# Fitting an antibody to an acidic patch on a DUF488 protein

Carboxylates are costly to pull out of water, so a binder that covers them has to offer salt bridges or hydrogen bonds in return. That was the problem at this site on a bacterial DUF488 domain-containing protein, where glutamates and aspartates were interspersed with a few basic and hydrophobic residues. All structures and binding outcomes described here were computed, not measured.

Target sequence: MARFRTKNLRRALTADYYTWKLTITTEMVNIGIKRIYDAPEERDGYRILVDRIWPRGVSKEDAELDEWAKEIAPSDKLRKWFDHDPDKFMEFDKRYRLELQEKEEKLNELREKAKENMLTLLYGAKDTEHNQAIVLKKILEN

Starting antibody Fv: VH: QVQLVQSGAEVKKPGASVKVSCKAFGYTDTVHAVHWVRQAPGQGLEWVGWIKPAVGSTNYAQKFQGRVTMTRDTSISTAYMELSRLRSDDTAVYYCARRDQYDNGKYIWGQGTMVTVSS VL: DIQMTQSPSSVSASVGDRVTIACRASESIDSGLNWYQQRPGKAPQLLIYAASRLGSGVPSRFSGSGSGTDFTLTINSLQPEDFATYYCQQGKDFVRTFGGGTKLEIK

Co-folded model of the target and the binder:
């Protein structure tokens, strides 16, 4: 809690409290998305892999993961059906959301982590716009 | 060039605890894990656990679960390993190590801290 | 925890020899294997990572191979400085484990 001059601190804290209170009703979280092949950075915060199969060409040591959350990654059947096909992404989004309905406890754990630090969802796919991390970010933010 | 400097040797009695420090000199990030590895006299290497300084997440070998606690203070670039309920077979040199933040083919090791547990 | 079994536990060899050390994992670790060299009285040093990639500054006479459960470290032309103890270590799991070590002694 940095930074304001002493006489303005009380007013700033009050404004922050009301802003924070409003954002609690919307579940304010800090979530990023990054390919696992990109270098780890301090700003990544909590680094969590959401692939069911370990991505080729990167070692666990290189990845510097905090967690490998296989249980919230898309099922093998869903992943194989999707096959990284952008034309299937809208249906993939729907099916993945259905798979996650039974994972609410884990999703809430991740939301709590994302309130205090950046939570970076790592994935292996080449397509940066049509992958499970995009869907999962939306789910965690709502 | 990064250097890891560990706290000095310790002599402890069974049942006590020990806390070993590992201070990084030179620029280090907080995303790379600091590992703790021990080696009893004349024995092989045994991995104890790691801590990632950025968020403080840890993982411990099953053998040490419930007895080891790893912490850090990023403001002084220092990681700690505390081992409780010491026994004579905890006598070992304790090393900290981390991967170089620019070179995946390099690990940086501390000089080691001898912990002797004897009555 | 994944168990790592090294063999042999020791080997005697002469300068110029080719030496092979084996490491076996209790379950597949893909290519998640490191090799470390430890000279007497010194901290370990990374030799091979990702099963086959040379560590920084490691001479090309060292090589690693294997994937899955069976791995090999090879030293093609032994030098005096290579007399040390060698450890494999799996890095696939969050919980790392070392092999029991192989002491390489001068004959």

Numbering is sequential along each chain rather than following an antibody scheme. Antibody residues are marked heavy or light, and all others belong to the target. Each candidate was built on the incumbent, the best design up to that point, and compared with it.

## The heavy-chain loops and their light-chain neighbour

Candidate 1 combined heavy V55→Y and heavy R99→I. The valine, in CDR-H2, had rested against target G45, Y46 and N117, while the arginine, in CDR-H3, had formed salt bridges with E61 and D62. The prediction for the pair was strongly affinity-reducing, and the starting design stayed.

No reliable pose emerged, so any explanation is an inference. Isoleucine could not have replaced the charge pairing, and tyrosine may have been too bulky for the valine's place. Either could have caused the loss.

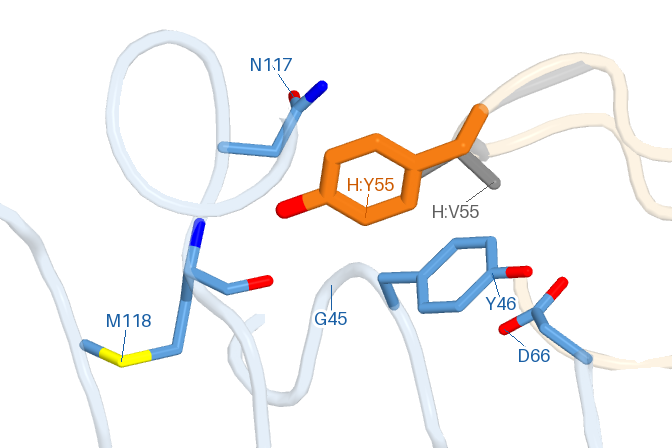
Heavy V55→Y laid onto the earlier pose near target G45, Y46 and N117, with the old side chain gray, the new one orange and target residues blue. Dashes in these pictures mark polar contacts in a single prediction; only those that persist from model to model count as bonds in the text.

Candidate 2 paired heavy A33→T in CDR-H1 with light F94→W in CDR-L3. The alanine had hydrogen-bonded through its backbone to target E64, and the phenylalanine had lain along L65, D66, E67 and W68. These changes compromised predicted affinity and were dropped.

This complex could not be modelled with confidence either. The larger indole may have fitted poorly where a phenyl ring had sat, although a contribution from the branched threonine could not be excluded.

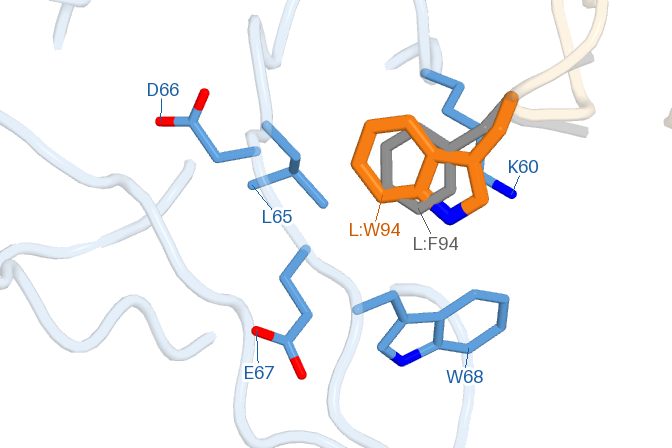
Light F94→W beside target K60 and the stretch from L65 to W68.

Candidate 3 carried only heavy D29→I, at a CDR-H1 position that had just grazed target E42. Benchmarked against the incumbent, it ranked lower for predicted binding and was set aside.

There was no dependable pose, and so faint an original contact did not explain the loss. The aspartate may have helped shape the loop or suited a position exposed to water.

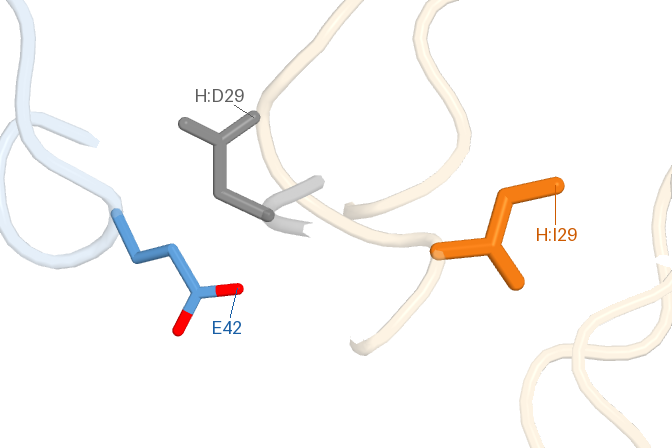
Heavy D29→I laid onto the earlier pose, with target E42.

Candidate 4 introduced heavy A33→K and heavy N104→K. The alanine had offered target E64 its backbone hydrogen bond, and the CDR-H3 asparagine had touched and hydrogen-bonded to D62. The computed verdict was affinity-enhancing, and both lysines entered the incumbent.

Heavy K33 kept the backbone bond and added a salt bridge to E64, while heavy K104 formed one with D62. Pairing these acids with positive charges probably outweighed a lost hydrogen bond from light N34 to E61, though the share of each lysine was unknown.

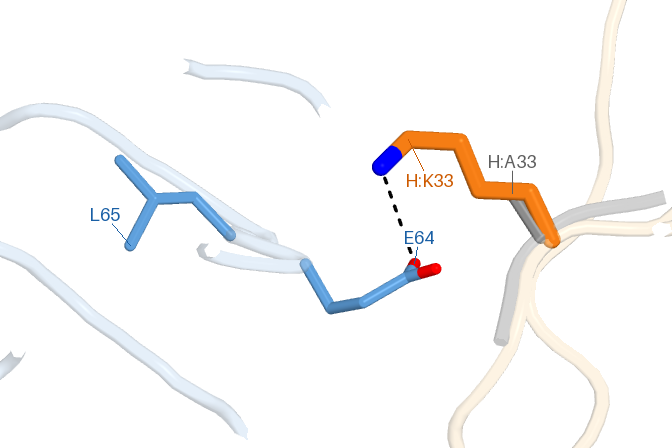
Heavy A33→K with target E64 and L65.

Candidate 5 made heavy K52→S and heavy V55→S in CDR-H2. The lysine had bridged to target D66 and bonded to the E64 backbone, while sitting close to the similarly charged R47. The valine had covered G45, Y46 and N117. The changes left predicted affinity about the same, so the incumbent stayed.

Both serines hydrogen-bonded to D66, heavy S55 and heavy S57 touched Y46, and heavy K33 reached the backbones of E64 and L65. These contacts, with relief from the repulsion near R47, plausibly offset the lost salt bridge and packing.

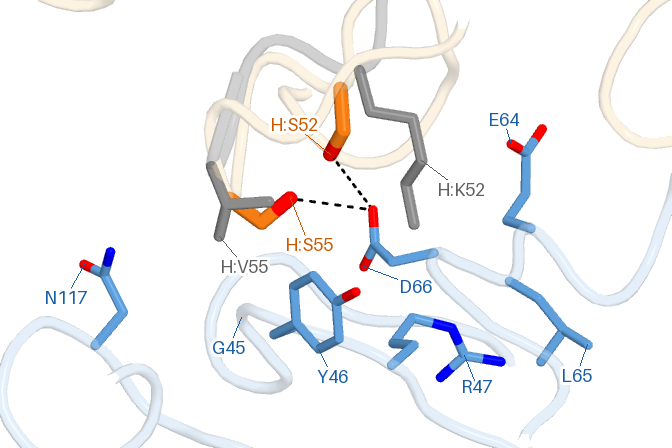
Heavy K52→S and heavy V55→S among target G45, Y46, R47, E64, D66 and N117.

## CDR-L3 beside target K60

Candidate 6 combined light G91→T and light K92→D. Both original residues had made only glancing contact with target K60. Against the incumbent, this variant ranked far higher for predicted binding, and both changes were carried forward.

Light T91 settled against E61, and light D92 lay against K60 in a salt bridge. Heavy K33 gained a bond to the L65 backbone, while heavy R99 lost its bridge to E61 and light F94 lost contact with W68. The likely lesson was that local charge matters even on a mostly acidic surface: a lysine facing a lysine had become a complementary pair. Threonine's added packing may also have contributed.

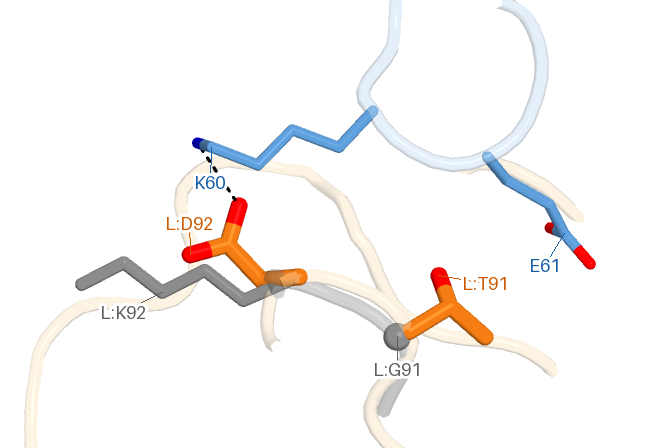
Light G91→T and light K92→D with target K60 and E61.

## Around CDR-H1, from target E42 to E64

Candidate 7 tested heavy Y27→W, where the tyrosine had only brushed target E42. The change was predicted to be affinity-neutral and was not kept.

Tryptophan found no persistent target contact, and heavy S57 lost its packing against D66. A larger ring apparently had little to offer so near the edge of the interface.

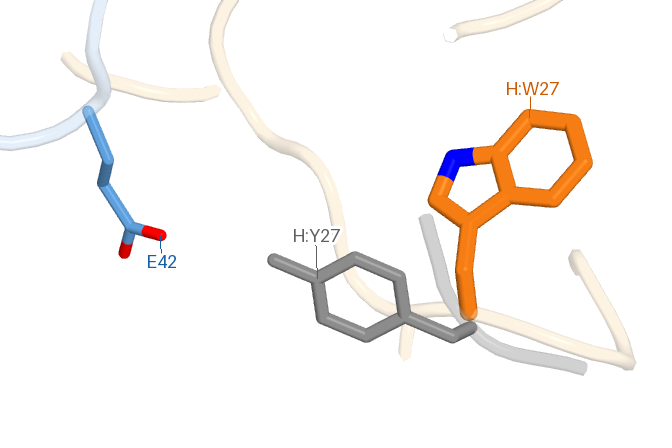
Heavy Y27→W near target E42.

Candidate 8 made heavy K33→N. The lysine had held target E64 through a backbone hydrogen bond and a salt bridge, and had also bonded to the L65 backbone. The change spared modelled affinity without improving it, so lysine remained.

Asparagine preserved the backbone bond and gave E64 a further hydrogen bond. Heavy R99 regained its bridge to E61, and light F94 returned to W68. A positive charge at heavy position 33 therefore seemed dispensable in this background.

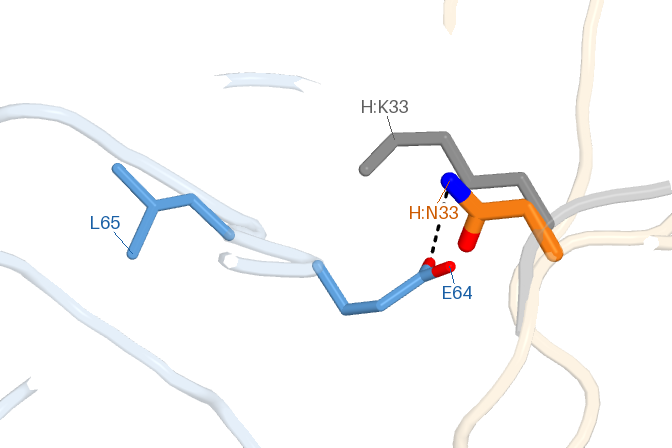
Heavy K33→N with target E64 and L65.

Candidate 9 joined heavy K33→P to heavy A54→V. The lysine had the same bonds to target E64 and L65, whereas the CDR-H2 alanine had no lasting contact. This variant ranked about level with the incumbent for predicted binding and did not replace it.

Proline, which has no backbone NH to donate, scarcely reached E64, while valine rested against E42. Either the new packing compensated for the lost bonds, or neither mattered much.

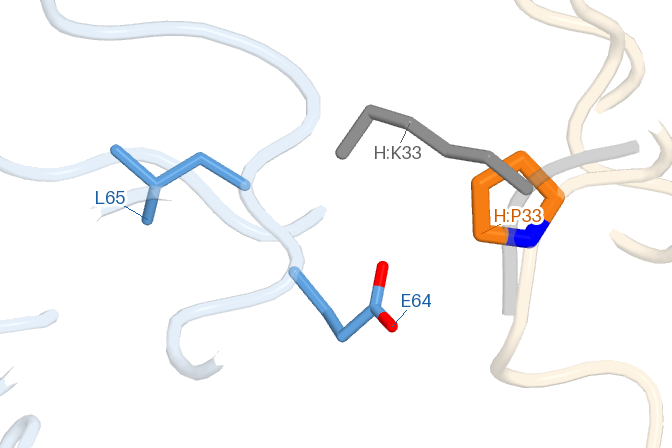
Heavy K33→P with target E64 and L65.

## The flanks at CDR-L1 and CDR-H2

Candidate 10 introduced light G32→E in CDR-L1, where glycine had made no consistent target contact. The computed effect was affinity-enhancing, and this became the incumbent.

Glutamate lay against target S59 and K60 and hydrogen-bonded to the K60 backbone. Light R96 also gained a salt bridge with E61. Adding an acid probably worked because it reached the basic part of the site, across a gap that glycine could not span.

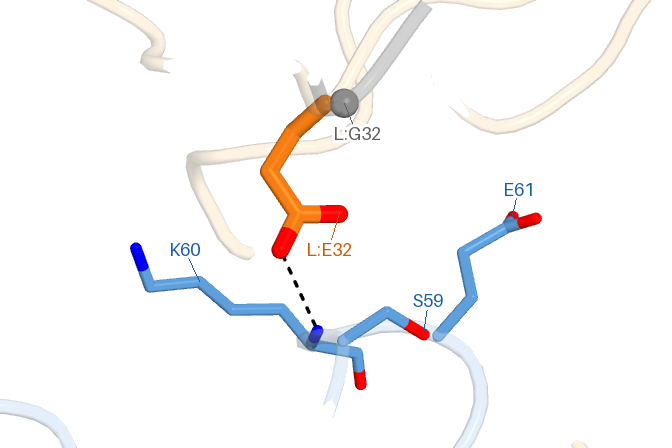
Light G32→E with target S59, K60 and E61.

Candidate 11 combined heavy K52→R with heavy A54→V. The lysine had paired with target D66 and bonded to the E64 backbone near R47, while the alanine still lacked a regular partner. Together the changes boosted predicted affinity, and both were kept.

Arginine retained the D66 bridge, bonded to the G45 backbone and lay against R47 despite their like charges. Valine again met E42. Elsewhere, heavy K33 lost its E64 salt bridge and light D92 lost its packing against K60. The broad, flat guanidinium group may have suited this spot by combining packing with hydrogen bonding, but its contribution was not separated from the valine's.

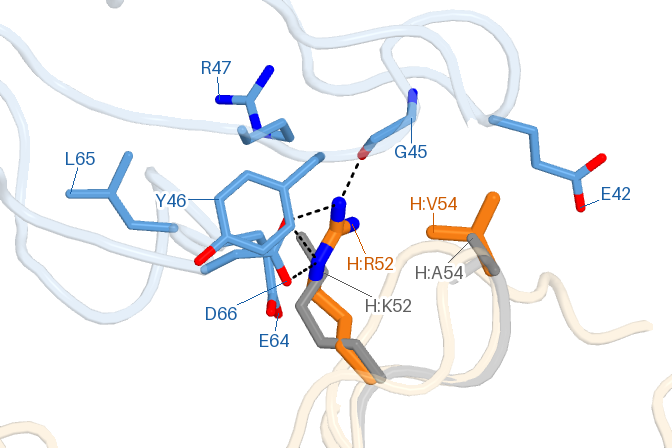
Heavy K52→R and heavy A54→V among target E42, G45, R47, E64 and D66.

## Along the acids from target E61 to D66

Candidate 12 made heavy S57→G and heavy R99→A. The serine had touched and hydrogen-bonded to target D66, and the arginine had lain against E61 while bridging to D62. Compared with the incumbent, the variant ranked lower for predicted binding and was discarded.

Glycine hardly reached D66, and alanine had no stable contact. Heavy Y107 lost its packing against E61, and the light N34 bond to E61, present again in the incumbent, also disappeared. Heavy K33 recovered its E64 bridge and light D92 its K60 packing, but these apparently could not make up for leaving the other acids with fewer partners.

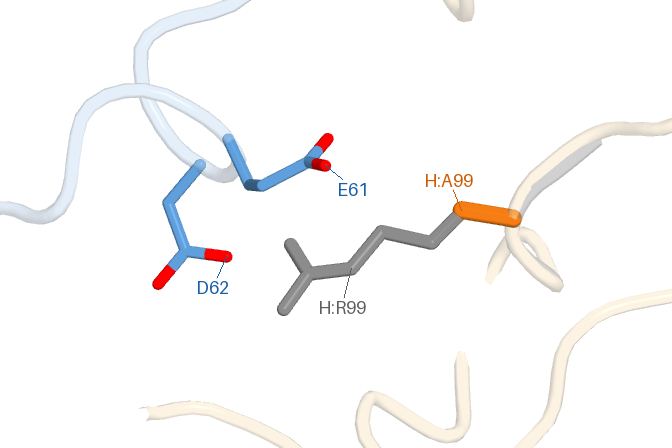
Heavy R99→A with target E61 and D62.

Candidate 13 tested heavy H32→R in CDR-H1, where histidine had leaned on target E64. The prediction was affinity-neutral, and histidine stayed.

Arginine touched E64 without forming a salt bridge, and heavy T30 lost its backbone bond to E42. Simply placing a positive charge near an acid seemed insufficient without the geometry to pair them.

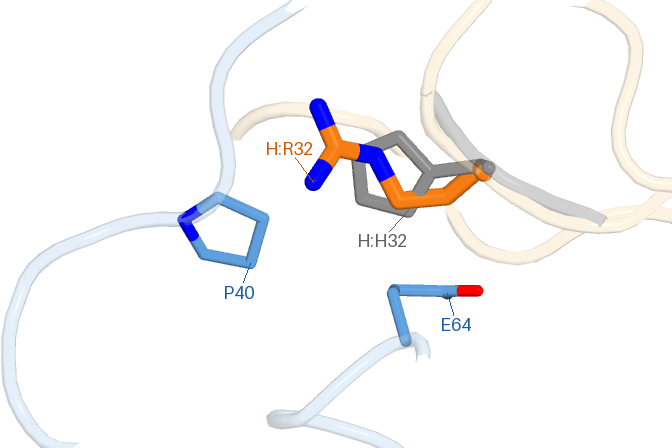
Heavy H32→R with target P40 and E64.

Candidate 14 paired heavy Y102→D with light T91→S. The CDR-H3 tyrosine had no sustained target contact, and the threonine had sat against target E61. The changes left expected affinity essentially intact and were not adopted.

Aspartate likewise found no steady partner, while serine maintained the E61 contact. Light D92 regained packing against K60, but E61 lost its packing with heavy Y107 and its bond to light N34. These shifts may have roughly cancelled.

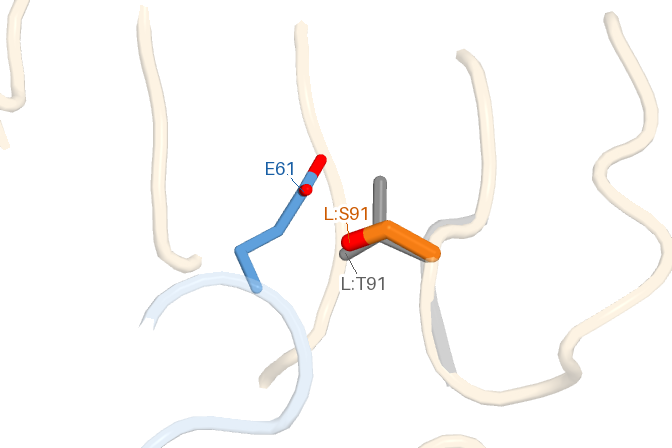
Light T91→S with target E61.

## The whole interface

Candidate 11 was the best design overall, with a confidently modelled interface and far better predicted binding than the start. It carried heavy A33→K, K52→R, A54→V and N104→K, together with light G32→E, G91→T and K92→D.

Final sequence: VH: QVQLVQSGAEVKKPGASVKVSCKAFGYTDTVHKVHWVRQAPGQGLEWVGWIRPVVGSTNYAQKFQGRVTMTRDTSISTAYMELSRLRSDDTAVYYCARRDQYDKGKYIWGQGTMVTVSS VL: DIQMTQSPSSVSASVGDRVTIACRASESIDSELNWYQQRPGKAPQLLIYAASRLGSGVPSRFSGSGSGTDFTLTINSLQPEDFATYYCQQTDDFVRTFGGGTKLEIK

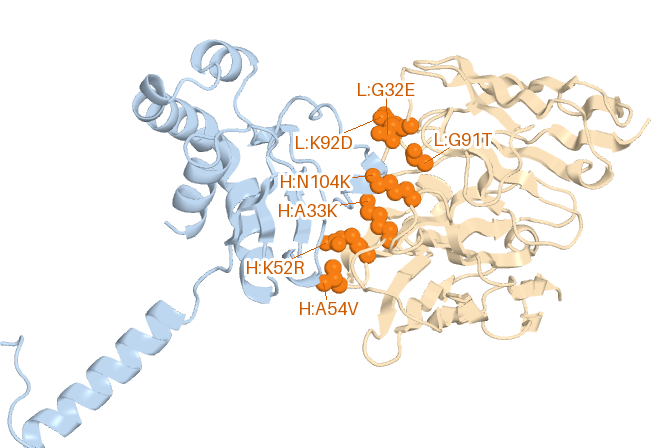
The final complex, with the target pale blue, the antibody pale orange and side chains that differ from the start as orange spheres.

The predictions favored matching charge locally. Basic side chains at heavy 99 and 104 paired with target D62, and arginines at heavy 52 and light 96 paired with D66 and E61, respectively. Around target K60 the preference reversed, favoring acids at light 32 and 92, with a small threonine or serine at light 91 beside E61.

Hydrogen bonds from heavy T30, S57 and Y107 and light N34 served the target's acids, while compact valines at heavy 54 and 55 and phenylalanine at light 94 supplied packing. Heavy 33 did not need a charge, and serines at heavy 52 and 55 were tolerated together.

The predictions argued against isoleucine at heavy 29. With less certainty, because the changes came in pairs, they also disfavored removing heavy R99 or the heavy S57 hydroxyl, and placing larger aromatics at heavy 55 or light 94.